# Designing a minibinder for a DUF3168 protein

The target is a DUF3168 domain-containing protein from Rhizobiaceae.

Target sequence: MSVSVSLQDLVLDLLKSARAVSDIVNGRIIDGPDEDTTFPFISFGPDDSVRDDAECIPGRRQTMQLDCWSRDQGKLWPCKRLVDAVVGALHEAEGELSVGALASLRVVLARTFLDGDGKTAHGVVQVTATVEEPVE

Starting binder: GLVDIVLKSGNYMESVLLDYDPDLSERELLSVIYDIILNMPRFKNGNVTVEVYDKDGNKKVYELYVDDQ

The predicted pose of the binder on its target:
């Protein structure tokens, strides 16, 4: 059981249980979205082998990225509302990891901007967990 | 805590939430924001309006000049 998988499972559970998030995406929290994916949705950040999460386990800090997506005629605000809901669900949230003890979960940066196509709004949420090793 | 920031340059706008050390001075906060802007291609080489909002919705407005050398 890896710490990164344990963190992703916790984040997924937090997002699914947050009404502010589920009311917007209707359960669309997707790994590997495609061109037919219904907006709005959340995807887990790096979704292929180009991402290198294995190098992101130095000591006791784990970082992951979530992407928020909306398409509302080039409007930014619907995506910002989703980003705010995600931040609300995750920043300083409590929870249990299957490996180690969660000392803190923090959103360190969230950005919302209009994508290059002028139609799609994109939110980037960067989350860091501090994990304490089991004493046993 | 989280600081609510809006960045504007011409027709481009980006909303930013930044976790920062509350002991940072205003100068240090703007320095962090400047470094973040350097990673935003649409905001390089020009004047960027930085709006920083407090918890009550009041804002402070700053102008940063970004010159990507």
């Amino acid at each position: 059981m890896s710490v990164s998988v344990s963190l992703q499972d916790l984040v997924l559970d937090l997002l699914k249980s947050a009404r502010a998030v589920s009311d917007i995406v209707n359960g669309r929290i997707i790994d590997g979205p495609d061109e037919d994916t219904t907006f709005p949705f959340i995807s887990f950040g790096p979704d292929d082998s180009v991402r290198d999460d294995a190098e992101c386990i130095p000591g006791r800090r784990q970082t992951m990225q979530l992407d928020c997506w909306s398409r509302d005629q080039g409007k930014l605000w619907p995506c910002k509302r989703l980003v705010d809901a995600v931040v609300g669900a995750l920043h300083e949230a409590e929870g249990e990891l299957s490996v180690g003890a969660l000392a803190s979960l923090r959103v360190v940066l969230a950005r919302t901007f209009l994508d290059g196509d002028g139609k799609t709004a994109h939110g980037v949420v960067q989350v860091t967990a501090t994990v304490e090793e089991p004493v046993e | 805590g989280l600081v609510d920031i809006v960045l504007k340059s011409g027709n481009y706008m980006e909303s930013v939430l930044l976790d920062y050390d509350p002991d940072l001075s205003e100068r240090e906060l703007l320095s962090v924001i400047y470094d973040i802007i350097l990673n935003m291609p649409r905001f390089k080489n020009g004047n960027v309006t930085v709006e920083v909002y407090d918890k009550d919705g009041n804002k402070k407005v700053y102008e940063l000049y970004v010159d990507d050398q």

All structures and binding outcomes here are computer predictions, not measurements.

## The binder's first two strands

What do V3A and L17I do to the starting binder, our first reference? Val3 has no steady target contact, while Leu17 packs against the target's Val87 and Ala110 and pairs with Ala110's backbone. Predicted binding is improved, and this mutant becomes the reference. Ile17 keeps both Ala110 contacts, Ala3 makes none, and the binder's Asp4 gains a salt bridge to the target's Lys80. That bridge may contribute, as may isoleucine's preference for strands.

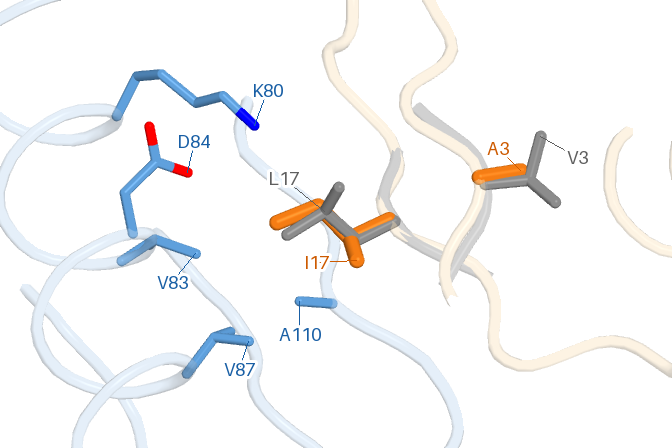
L17I and V3A near target Lys80, Val87 and Ala110, with old side chains gray, new ones orange and target residues blue. The close-ups each come from a single predicted structure, whose polar contacts are dashed; only those that persist from model to model count as bonds in the text.

How do G1E and M13W fare? Gly1 grazes the target's Arg106, and Met13 its Leu76, Thr112 and Phe113. Predicted binding is essentially unchanged, so the reference stays. Trp13 packs against target Leu76 and Trp77, and binder Tyr12 and Arg42 add contacts with target Leu114. Binder Glu14 stops packing on target Arg111, perhaps offsetting these gains.

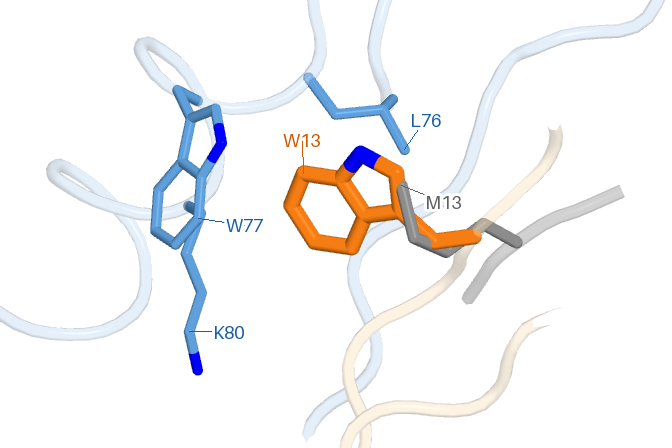
M13W beside target Leu76, Trp77 and Lys80.

## The middle of the pairing strand

What happens with E14R and L18N? Glu14 lies against the target's Arg111 and Phe113 and forms a salt bridge with Arg111; Leu18 brushes its Val108 and Leu109. The pair is predicted to impair binding severely and is dropped. No reliable complex emerges. Repulsion between Arg14 and Arg111 is plausible, though losing Leu18 could also matter.

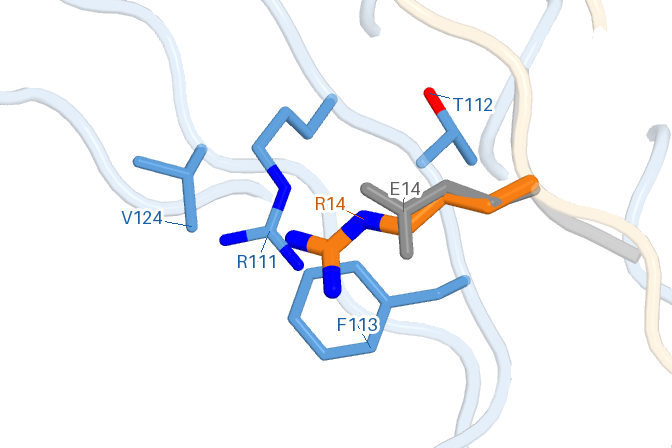
E14R laid onto the reference pose, near target Arg111 and Phe113.

And V16D with L18K? Val16 only skims the target's Leu109 and Ala110, and Leu18 its Val108 and Leu109. This mutant comes out far behind in the prediction, without a trustworthy pose. Despite their light contacts, these hydrophobic residues may support the binder's strand in a way that charged ones cannot.

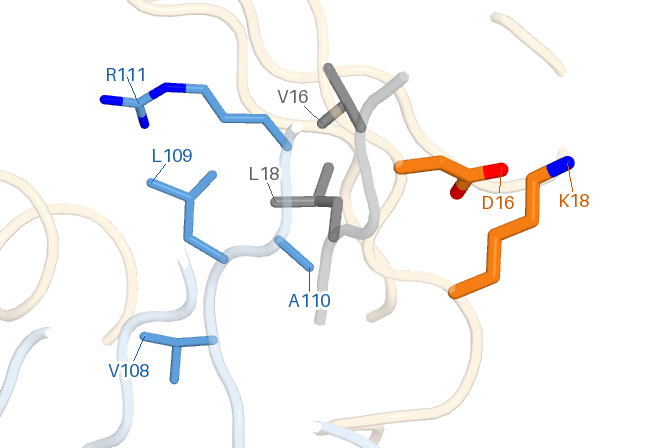
V16D and L18K with target Val108, Leu109, Ala110 and Arg111.

What about I17Q and L18D? Ile17 packs and pairs with the target's Ala110, next to the lightly engaged Leu18. Predicted binding is greatly reduced, and the binder's placement becomes uncertain. Two polar side chains probably suit this largely nonpolar stretch poorly, and aspartate is also a weak strand former.

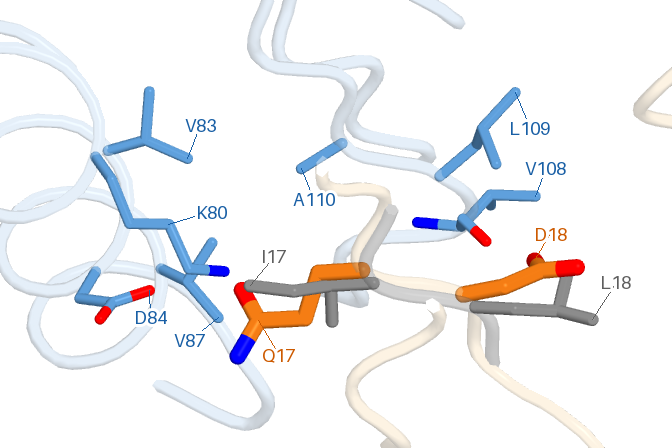
I17Q and L18D laid onto the reference pose, near target Val87, Leu109 and Ala110.

What follows from V16W and I17E? Both old residues meet the target's Ala110, Val16 lightly and Ile17 closely. The mutations are expected to hurt badly, and the reference stands. With no dependable pose, we can only infer that tryptophan crowds the site or that glutamate fits poorly near target Val87 and Asp84.

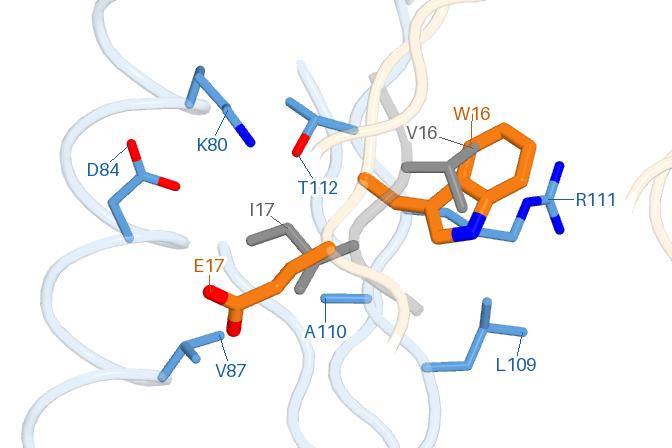
I17E and V16W laid onto the reference pose, near target Asp84, Val87 and Ala110.

## Around the target's Lys80 and Arg106

Where do G1E and S15E lead? Gly1 grazes the target's Arg106. Ser15 packs against and hydrogen-bonds to its Lys80, and pairs with its Thr112 backbone. The mutant falls behind in the prediction and is set aside. Glu15 keeps the pairing and forms a salt bridge with Lys80, but binder Asp4 loses its own, so the acids may compete. G1E also appeared in an earlier neutral mutant, which points tentatively to S15E.

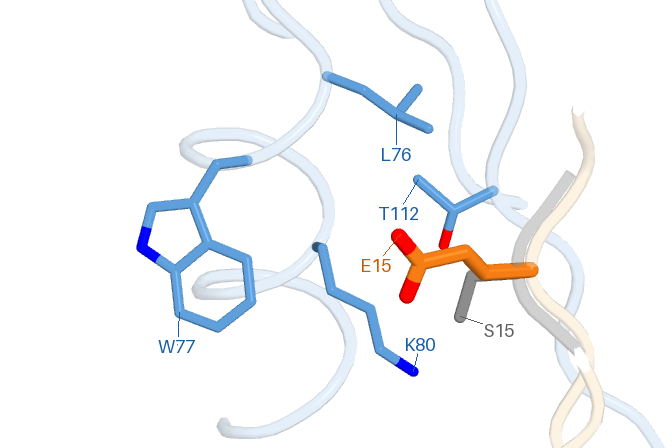
S15E near target Lys80 and Thr112.

How does the binder respond to D4E and S15I? Asp4 and Ser15 both engage the target's Lys80, through a salt bridge and a hydrogen bond respectively. Predicted binding is sharply reduced, leaving no credible pose. Isoleucine lacks serine's hydroxyl and glutamate reaches farther than aspartate, so either could upset this arrangement.

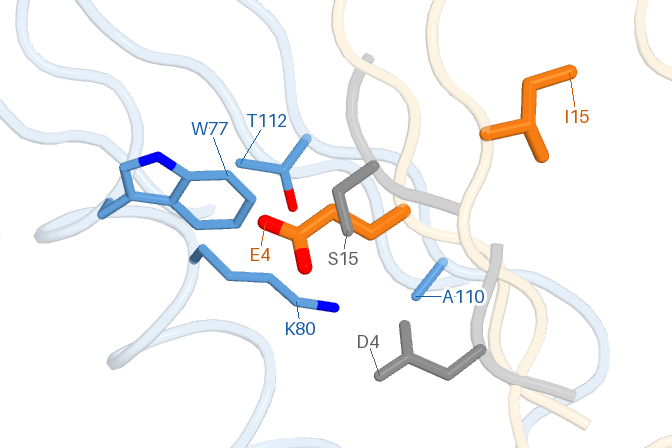
S15I and D4E laid onto the reference pose, near target Trp77, Lys80 and Thr112.

What is the effect of D4Q and D19L? Asp4 bridges to the target's Lys80. Asp19 bridges to its Arg106, and also packs and pairs with its Val108. This combination is predicted to impair binding heavily and is discarded. The complex cannot be modelled with confidence, possibly because both salt bridges are removed at once.

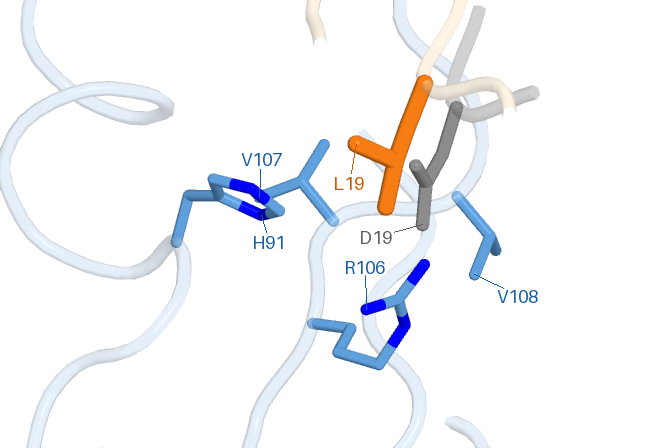
D19L with target His91, Arg106 and Val108.

## The strand's flanks, the helix and the loop

What comes of M13S and R42S? Met13 lightly touches the target's Leu76, Thr112 and Phe113, while the loop residue Arg42 hydrogen-bonds to the backbone of its Leu114 and Asp115. The pair is expected to hurt, so neither is kept. Ser13 just brushes Leu76 and Ser42 makes no lasting contact, suggesting that serine is too short at one or both sites.

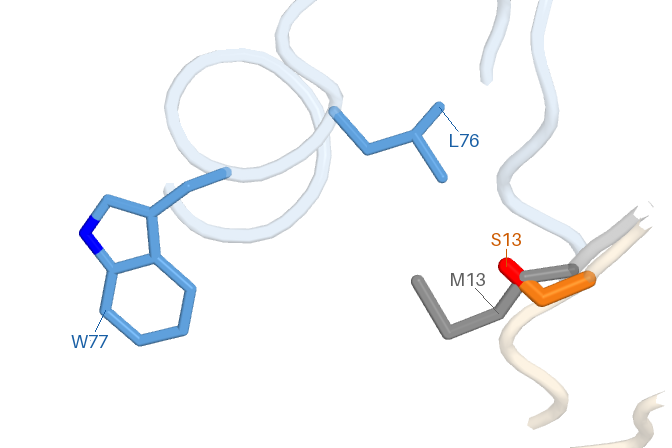
M13S beside target Leu76 and Trp77.

How about L18R with M40L? Leu18 skims the target's Val108 and Leu109, and Met40, in the loop, rests on its Arg111. The mutant lands far behind in the prediction, with no convincing pose. Every polar or charged replacement of Leu18 has accompanied a large predicted loss, hinting at a structural role, although each came with a second mutation.

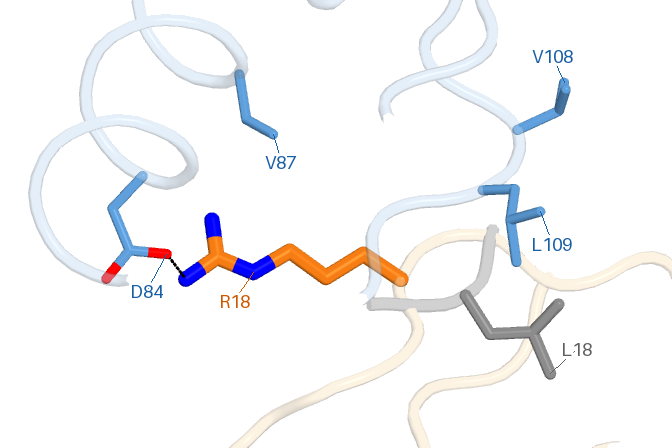
L18R with target Asp84, Val87, Val108 and Leu109.

What changes with D19Y and I36M? Asp19 contacts the target's Arg106 and Val108, while Ile36, in the helix, just reaches its Leu109. Predicted binding stays about level, and the reference is retained. Tyr19 keeps its Val108 contacts and packs against target His91 and Arg106, which may compensate for the missing salt bridge. Met36 remains marginal, and binder Glu14 and Met40 stop packing on target Arg111.

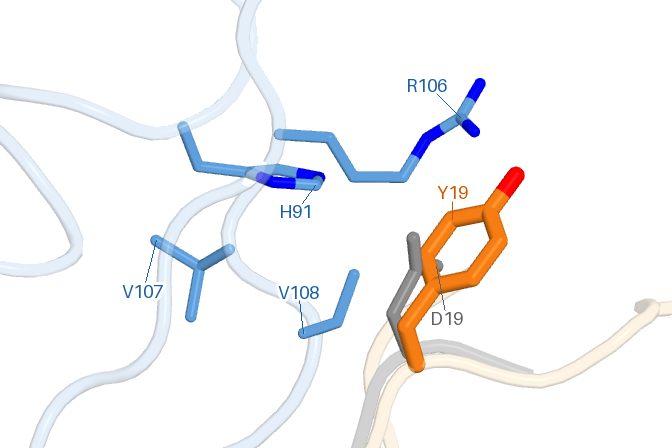
D19Y near target His91, Arg106 and Val108.

And D19Q with M40Y? Asp19 supplies the salt bridge to the target's Arg106, and Met40 leans on its Arg111. Predicted binding is reduced, and the mutant is dropped. Gln19 still packs and pairs with target Val108, and Tyr40 still meets Arg111. The likely cost is losing the salt bridge without gaining the packing that Tyr19 offered, though M40Y may contribute.

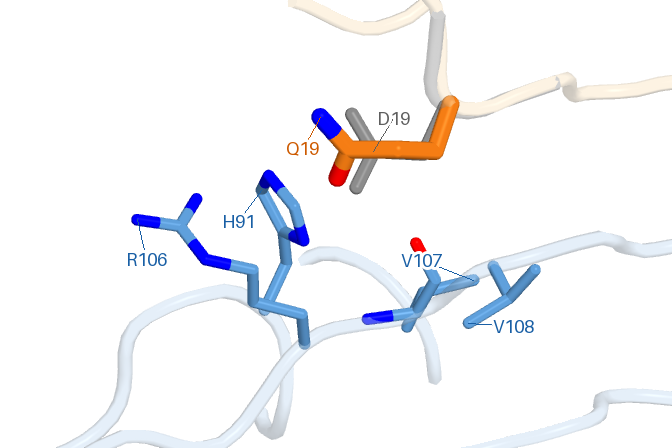
D19Q near target His91, Arg106 and Val108.

What do M13I and I36L bring? Met13 makes only glancing contact around the target's Leu76, as does Ile36 with its Leu109. This mutant comes out ahead in the prediction and becomes the reference. Ile13 now packs against Leu76 and Leu36 against Leu109. Closer hydrophobic fit probably helps, but Trp13 also packed on Leu76 without a net gain, and neither mutation is tested alone.

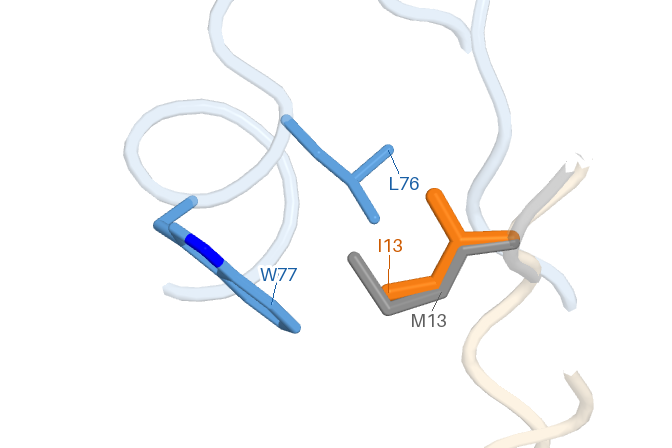
M13I beside target Leu76 and Trp77.

How do K8R and M40I compare with this reference? Lys8 has no regular target contact, and Met40 packs on the target's Arg111. Predicted binding is much the same, so neither is adopted. Ile40 still meets Arg111 and Arg8 stays unengaged. Binder Ile13, Glu14 and Arg42 each lose a contact, so the contacts do not explain the tie.

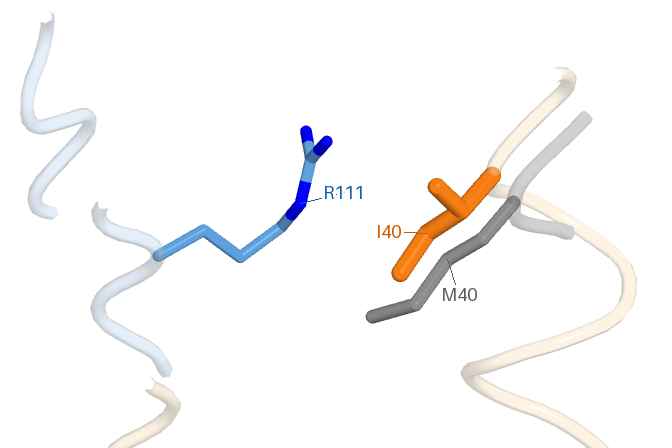
M40I beside target Arg111.

What results from V16N and R42Y? Val16 brushes the target's Leu109 and Ala110, and Arg42 hydrogen-bonds to its Leu114 backbone. The pair is predicted to impair binding and is not kept. Asn16 makes only faint contacts, Tyr42 has no steady partner, and binder Ile13 stops packing on target Leu76. The lost hydrogen bond or asparagine's weaker strand preference could be responsible.

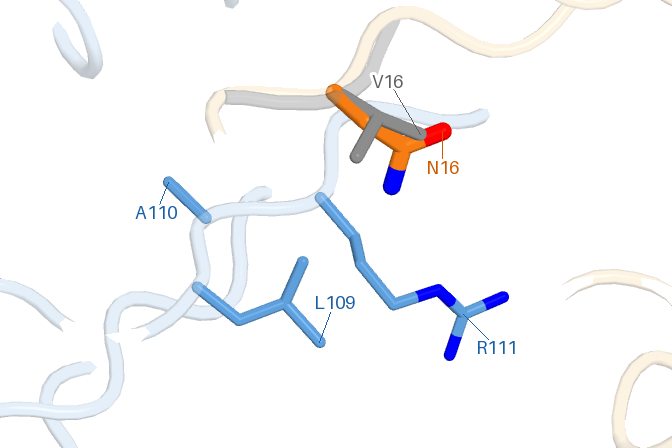
V16N near target Leu109, Ala110 and Arg111.

## The interface as a whole

The best design in the predictions carries V3A, M13I, L17I and I36L, and its interface is modelled with confidence.

Final binder: GLADIVLKSGNYIESVILDYDPDLSERELLSVIYDLILNMPRFKNGNVTVEVYDKDGNKKVYELYVDDQ

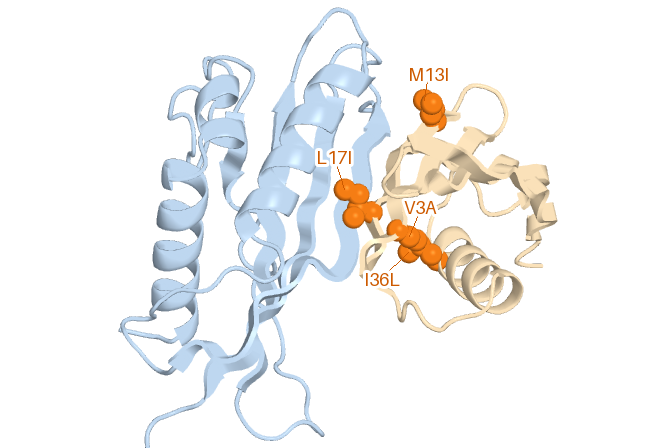
The final complex, with the target pale blue, the binder pale orange and side chains that differ from the start shown as orange spheres.

The predictions favor a binder strand whose residues 15, 17 and 19 pair with the backbone of the target's Thr112, Ala110 and Val108. Around it, they favor acidic Asp4, Glu14 and Asp19 facing the target's Lys80, Arg111 and Arg106, with small, polar Ser15 also serving Lys80. Tyrosine appears to be an alternative at binder position 19.

Hydrophobic side chains supply the packing: Leu2 on the target's His91, Ile13 on its Leu76, Ile17 on its Val87 and Ala110, Leu36 on its Leu109, and methionine or isoleucine at 40 on its Arg111. Arg42 provides the reach to the target's Leu114 backbone.

Because mutations came in pairs, the cautions are provisional. The predictions disfavor polar or charged residues at binder positions 16 to 18, a positive charge at 14, larger side chains at 15, replacing Arg42, and giving up a salt bridge with nothing in return.